Interviewer: A phenylalanine sits on one of this target's helices, its aromatic ring available to a partner. The protein is a retrotransposon gag domain-containing protein from Buddleja alternifolia, possibly just one domain of it, and the binder is a 73-residue minibinder.

The target sequence: MQNFEFHFASKRKYAKSITHLFGIRQKDDENLRSFVDHFNDEALDVQGLTNEIKINLMINVLKMGPFANALIRGRPFDMEKLMVVAQKYIYVEEINELKREGRRVQKQLKDKAPETNQS

The starting binder: SDLFKELKKLLKEVEKSYSDNKELREFVKEEIKEYKKEFKKIKESEMSPEEIKKALKLLIIRARYLMELAEIV

A model of the two together, with the target as the first chain:
């Protein structure tokens, strides 16, 4: 029995539902760039997704934090404006992570700095 | 204190608004658990009363967006 062949006229086999996007919740250890890229990629396959629905969905699947709060304070009118806000928070997050890594590396160098005493 | 009661009431209303949506009601129940975790963090925090008020207001607005979405899906 060839169920896929019978419905092959739908070129994506099965369009993804809005419910699928609810399942793309930002993980506790997932950085913002990774989440935004993943959500936008999956959203391309969802039909009937207006800007209003997409923005509300993103707000509700983001982990609680500064970016979600910014969208809540000033909900963007469209995805272009949302992405401008997103890029700012992605940039800040990545810079802060580089600073934390720099401090971590500097501390490791101090802890490992050989003070070889050759008397 | 009154914002804590408002949030609790709103979360019950959010869950009710999705109760007939078989696909999403379990997601919403899990999301409400995340609100309860955040609520507990705020309650046990060393934040000032004004910081607590701001944090609770943001949770309330977020929950209202989730309730708005129920009318669309």
């Amino acid at each position: 029995m060839q169920n896929f062949e019978f419905h092959f006229a739908s070129k994506r086999k099965y369009a993804k539902s809005i419910t699928h996007l609810f399942g793309i919740r930002q993980k506790d250890d997932e950085n913002l760039r990774s989440f935004v890229d993943h959500f936008n990629d999956e959203a391309l396959d969802v039909q009937g997704l207006t800007n209003e629905i997409k923005i509300n969905l993103m707000i509700n699947v983001l982990k609680m934090g500064p970016f979600a709060n910014a969208l809540i304070r000033g909900r963007p009118f469209d995805m272009e404006k949302l992405m401008v806000v997103a890029q700012k928070y992605i940039y800040v997050e990545e810079i802060n992570e580089l600073k934390r890594e720099g401090r971590r590396v500097q501390k490791q160098l101090k802890d490992k700095a050989p003070e070889t005493n050759q008397s | 204190s009154d914002l804590f009661k408002e949030l609790k009431k709103l979360l019950k209303e959010v869950e009710k608004s999705y109760s007939d949506n078989k696909e999403l009601r379990e997601f919403v129940k899990e999301e409400i658990k995340e609100y309860k975790k955040e609520f507990k963090k705020i309650k046990e925090s060393e934040m000032s009363p004004e910081e607590i008020k701001k944090a609770l207001k943001l949770l309330i607005i977020r929950a209202r967006y989730l309730m708005e979405l129920a009318e669309i899906v």

How do they meet?

Designer: Every structure and outcome here comes from a model, so the effects are plausible but untested. That phenylalanine is the target's F22. The binder's second and third helices cover it and extend across to the target's M64 and I72. Each variant is compared with the template, meaning the best design so far.

Interviewer: Take L to F at position 24 with Y to W at position 35. Binder L24 rests on target T19 and F22, and binder Y35 on target M64.

Designer: Predicted affinity is much lower, and the model finds no reliable placement for the binder. Both side chains grow, so crowding is a possible cause, though either edit could be responsible.

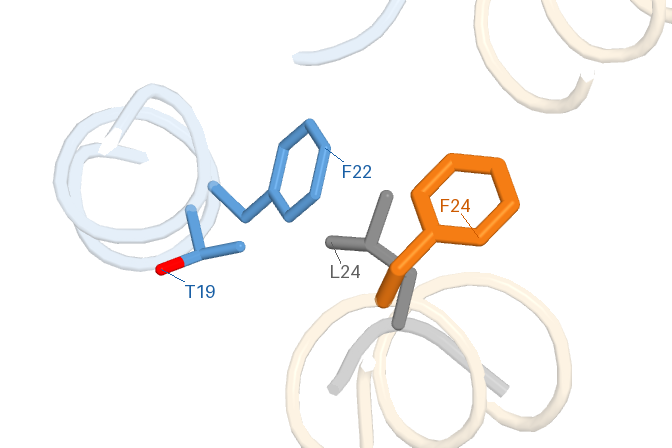
L to F at position 24 beside target T19 and F22, with the old side chain gray, the new one orange and target residues blue. These views use one predicted model apiece and draw its polar contacts as dashes; only those that persist from model to model count as bonds in the text.

Interviewer: What about F to L at position 27 and L to E at position 69? Both original residues touch target F22, and binder L69 also meets target N56 and L57.

Designer: The pair is predicted to weaken binding greatly, leaving no dependable complex. Burying a carboxylate among largely nonpolar neighbors is probably costly, and losing the ring at 27 may add to that.

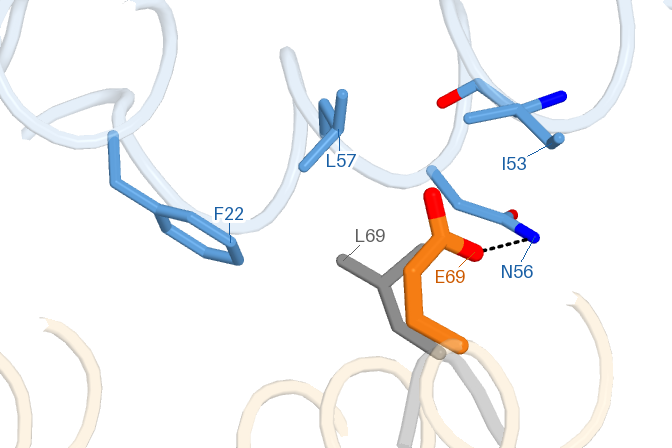
L to E at position 69, with target F22, I53, N56 and L57.

Interviewer: Then Y to S at position 35, with R to Q at position 62? Binder Y35 and R62 share target M64. The arginine also touches target I72 and hydrogen bonds to the backbone of target I59 and L62.

Designer: Predicted affinity falls sharply, and the binding arrangement becomes uncertain. Arginine can donate hydrogen bonds to several backbone carbonyls at once. Glutamine probably cannot span them, while serine offers the methionine little surface.

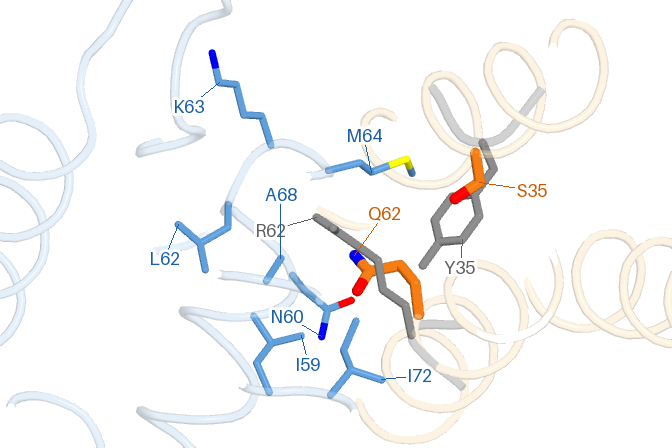
R to Q at position 62 and Y to S at position 35, overlaid on the template's pose near target I59, L62 and M64.

Interviewer: Consider L to I at position 69 and I to Q at position 72. Binder L69 lies against target F22, N56 and L57, and binder I72 against target I53.

Designer: This variant is predicted to strengthen binding greatly and becomes the template. Binder I69 leaves target F22, keeps N56 and L57, and adds I18 and I53. Binder Q72 still touches target I53. Elsewhere, binder Y35 gains a hydrogen bond to target N60, while binder E23 loses one to target T19. Isoleucine branches nearer the backbone and may fit this hydrophobic patch better, but the two edits cannot be separated.

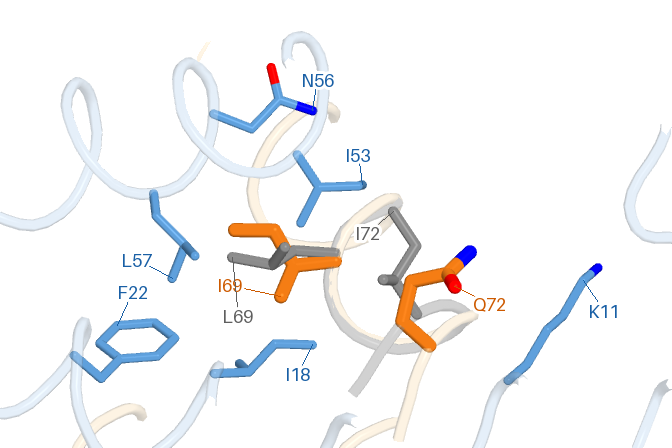
L to I at position 69 and I to Q at position 72, with the old binder overlaid on the new pose near target I18, F22, I53 and L57.

Interviewer: How about L to V at position 24 and E to D at position 38? Binder L24 now covers target I18, T19 and F22, while binder E38 leans on target M64.

Designer: Predicted affinity is far lower. Binder V24 reaches only target F22, and binder D38 just grazes target M64, which binder Y35 and L59 also leave. Each replacement is a carbon shorter, suggesting that reach matters.

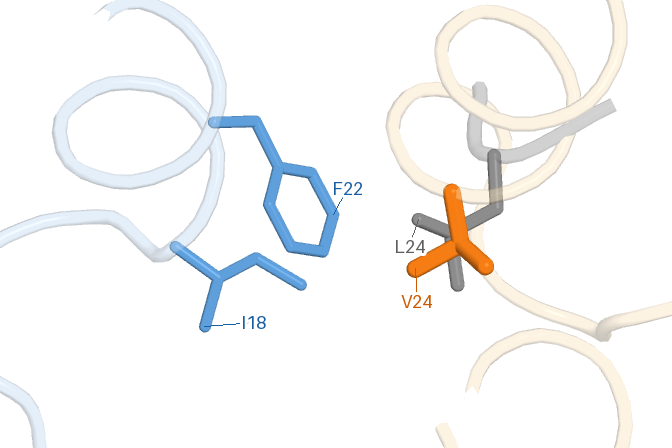
L to V at position 24, with the old binder overlaid on the new pose beside target I18 and F22.

Interviewer: And F to Q at position 39 with E to D at position 68? Binder F39 has no consistent target contact. Binder E68 forms a salt bridge with target R75 and a hydrogen bond with N56, but sits near the target's E52.

Designer: Predicted affinity is higher, so both edits enter the template. Binder D68 only brushes target N56, giving up both bonds but also the close approach to target E52. Relief from that repulsion may outweigh the losses. Binder Q39 stays off the interface, though it could contribute indirectly.

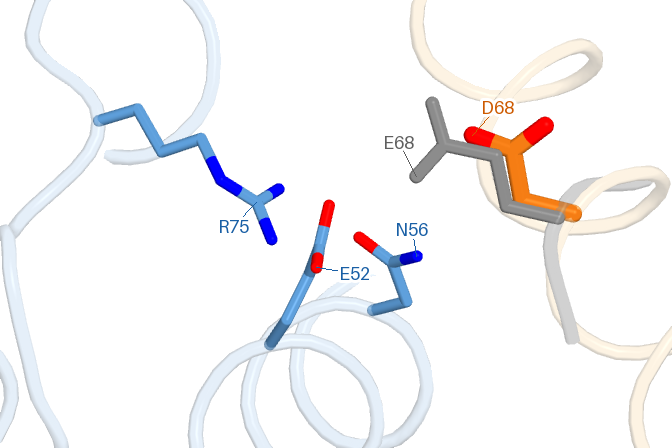
E to D at position 68, with target E52, N56 and R75.

Interviewer: What happens with D to S at position 68 and Q to T at position 72? Binder D68 skims target N56, and binder Q72 rests on target I53.

Designer: They are predicted to weaken binding considerably. Binder S68 skims target I53 and N56, and binder T72 keeps I53. Binder L24, L66 and V73 each lose a contact, but others form, so the contacts leave the size of the drop unexplained.

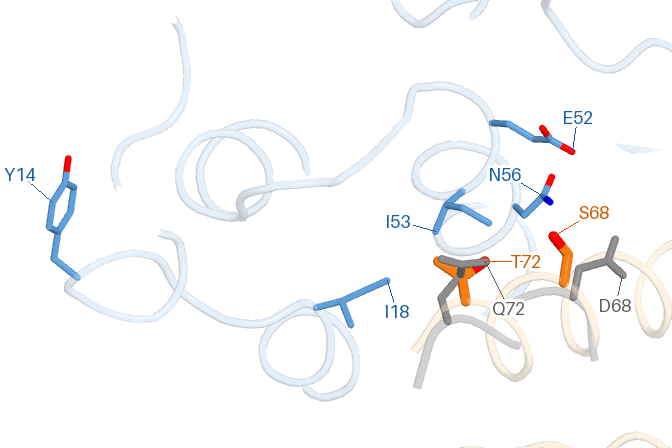
Q to T at position 72 and D to S at position 68, near target E52, I53 and N56.

Interviewer: Take E to H at position 31 and Y to V at position 35. Binder E31 makes a salt bridge with target R25. Binder Y35 hydrogen bonds to target N60 and touches M64.

Designer: Predicted affinity drops steeply, with no trustworthy docking. Histidine lacks the negative charge, and valine lacks both the hydroxyl and the reach, so two polar anchors probably disappear together.

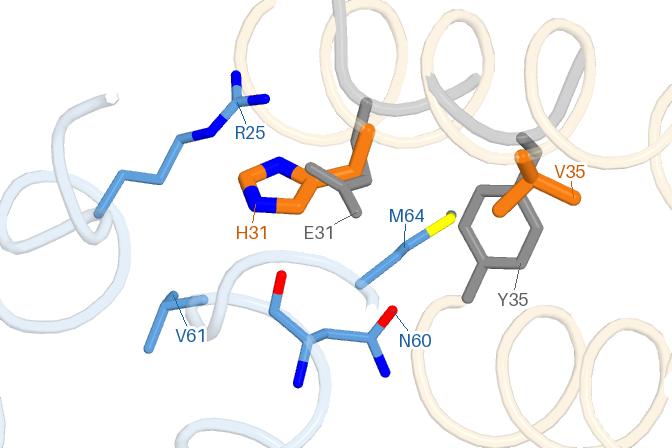
E to H at position 31 and Y to V at position 35, overlaid on the template's pose near target R25, N60 and M64.

Interviewer: What of Y to H at position 65 and L to R at position 66? Binder Y65 lies along target N56, I59 and R75, and binder L66 against target F22 and N60.

Designer: The variant is predicted to weaken binding severely, and the model cannot settle on a complex. Histidine offers a smaller ring, and arginine would bring charge into the middle of the interface. Either could disrupt the packing.

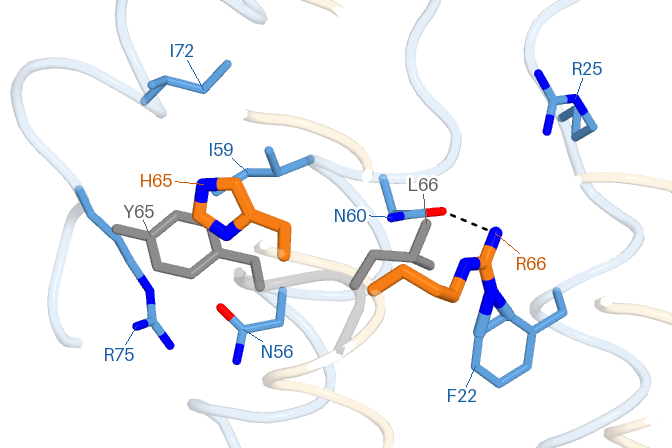
Y to H at position 65 and L to R at position 66, with target F22, I59, N60 and R75.

Interviewer: Suppose we make L to I at position 58 and E to L at position 71. Binder L58 contacts target N69 and I72, while binder E71 has no lasting partner.

Designer: Predicted affinity is much lower. Yet binder I58 keeps both neighbors and binder L71 stays clear of the target, so the contacts offer little explanation. Isoleucine's weaker preference for helices, or the lost surface charge, might matter.

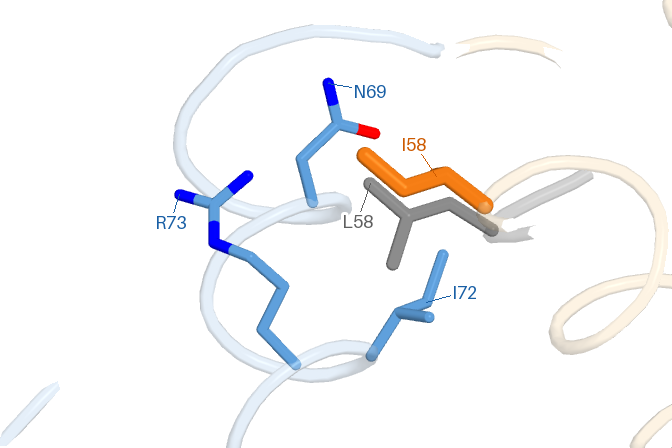
L to I at position 58, with target N69, I72 and R73.

Interviewer: And E to W at position 34 with E to Q at position 38? Binder E34 grazes target R25 and M64, and binder E38 sits against M64.

Designer: Together they are predicted to weaken binding substantially. Binder W34 does settle on target M64, but binder Q38 hardly reaches it, and binder Y35 and R62 lose it. The bulky ring may displace the methionine's existing partners.

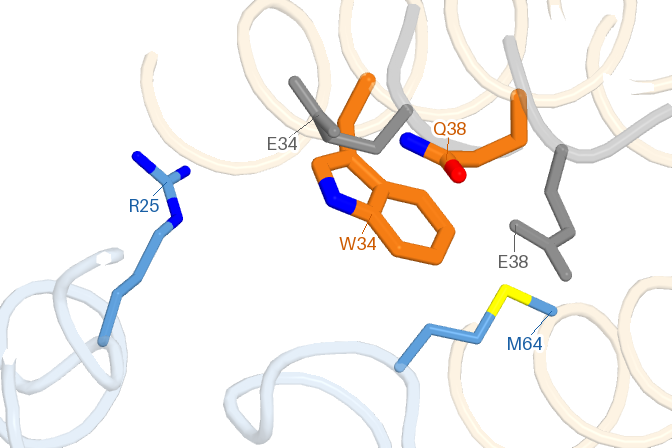
E to W at position 34 and E to Q at position 38, with target R25 and M64.

Interviewer: Now K to E at position 54 and V to L at position 73. Binder K54 has no regular target contact, and the terminal V73 touches target A15 and I18.

Designer: These are predicted to strengthen binding, and both are carried into the template. Binder E54 forms a salt bridge with target R73. Binder L73 trades target I18 for Y14, keeps A15, and hydrogen bonds through its backbone to target K11. Binder Q72 moves from target I53 to Y14, which also bonds to the backbone of binder I69. The charge pairing and the reseated tail may both help.

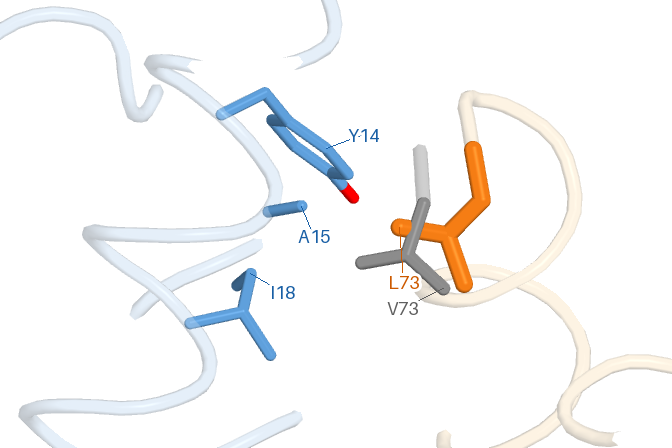
V to L at position 73, with target Y14, A15 and I18.

Interviewer: What about E to L at position 34 and R to L at position 62? Binder E34 only skirts target R25 and M64. Binder R62 bonds to the backbone of target I59 and L62 and also contacts N60, M64 and I72.

Designer: Predicted affinity is far lower, without a credible bound arrangement. Leucine's side chain cannot hydrogen bond, so losing the arginine is the likelier cause, consistent with the earlier glutamine variant.

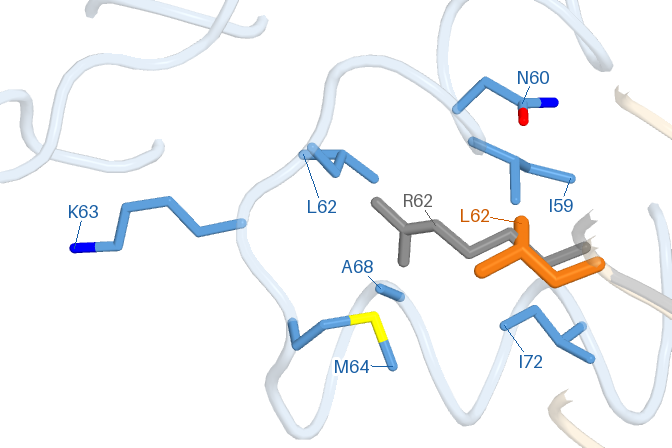
R to L at position 62, with target I59, N60, L62, M64 and I72.

Interviewer: Consider E to V at position 23 and I to L at position 69. Binder E23 touches target T19. Binder I69 contacts target I18, I53, N56 and L57, with its backbone bonded to Y14.

Designer: The pair is predicted to weaken binding markedly. Binder V23 keeps target T19, but binder L69 swings from target I18 to F22 and loses the Y14 bond. That again suggests isoleucine fits better, although the valine may share the blame.

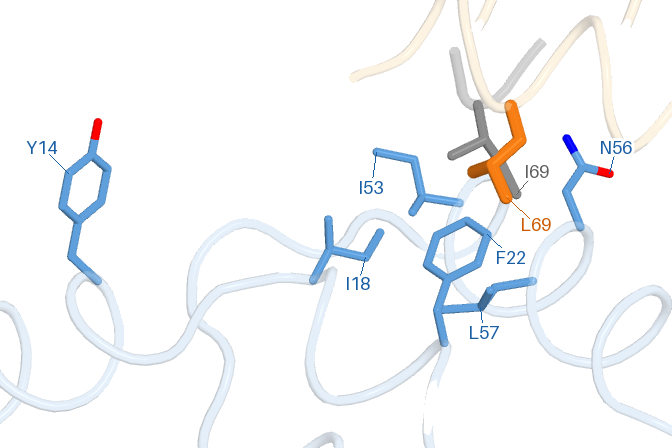
I to L at position 69, with target Y14, I18, F22, I53 and L57.

Interviewer: How about E to L at position 38 and L to E at position 58? Binder E38 meets target M64, and binder L58 meets target N69, I72 and R73.

Designer: Predicted affinity declines by a wide margin. Binder L38 makes no stable contact, and binder Y35 slips off target M64. Binder E58 lies against target M64 and I72 without pairing with R73, and those nonpolar neighbors probably suit its charge poorly.

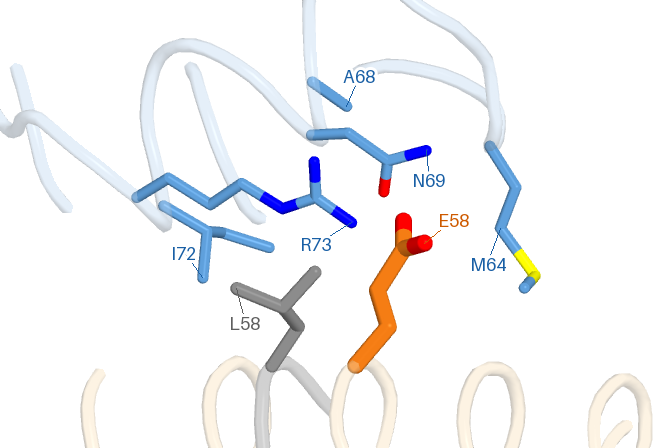
L to E at position 58, with target M64, N69, I72 and R73.

Interviewer: Take L to N at position 24 and F to A at position 27. Binder L24 covers target I18, T19 and F22, and binder F27 covers target F22 and G23.

Designer: Predicted affinity is lower. Binder N24 hydrogen bonds to target T19, and binder A27 retains only F22. The new bond apparently cannot repay the lost hydrophobic surface.

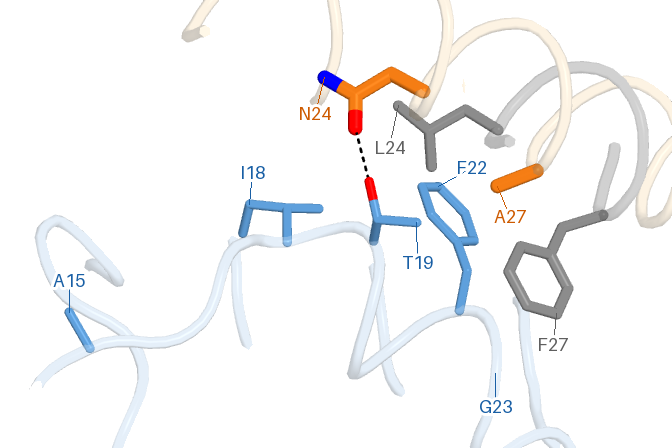
L to N at position 24 and F to A at position 27, with target I18, T19, F22 and G23.

Interviewer: Which design comes out best overall?

Designer: The one with F to Q at position 39, K to E at position 54, E to D at position 68, L to I at position 69, I to Q at position 72 and V to L at position 73. Its predicted affinity is far higher than the starting binder's, and its interface is modelled with confidence.

Its sequence: SDLFKELKKLLKEVEKSYSDNKELREFVKEEIKEYKKEQKKIKESEMSPEEIKEALKLLIIRARYLMDIAEQL

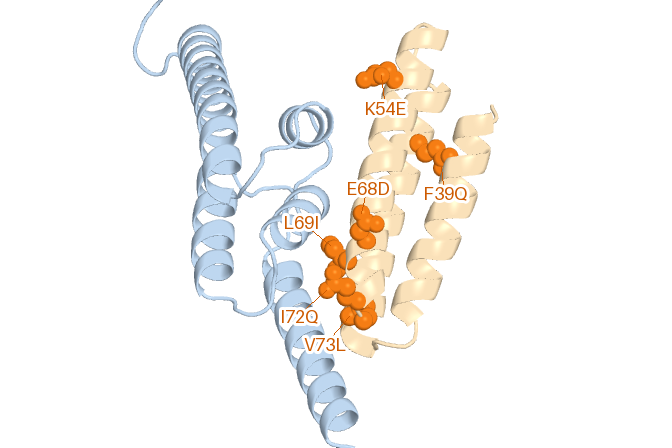
The whole final complex, with the target pale blue, the binder pale orange and side chains that differ from the start as orange spheres.

Interviewer: So what does this target want from a binder?

Designer: Every edit comes paired, so single positions are judged by inference. The predictions favor hydrophobic cover for target F22 from binder L24, F27, V28 and L66, with isoleucine at 69 reaching target I18, I53 and L57. They favor arginine at 62 for the target's backbone, binder Y35 and E38 around target M64, and binder L58 and Y65 along the third helix. At the edges, they favor binder E31 and E54 opposite target R25 and R73, the shorter acid at 68 near target E52, and binder Q72 and L73 against target Y14.

They disfavor charge at binder positions 58, 66 and 69, resizing the side chains at 24 and 35, adding bulk beside target M64, and giving up the arginine at 62.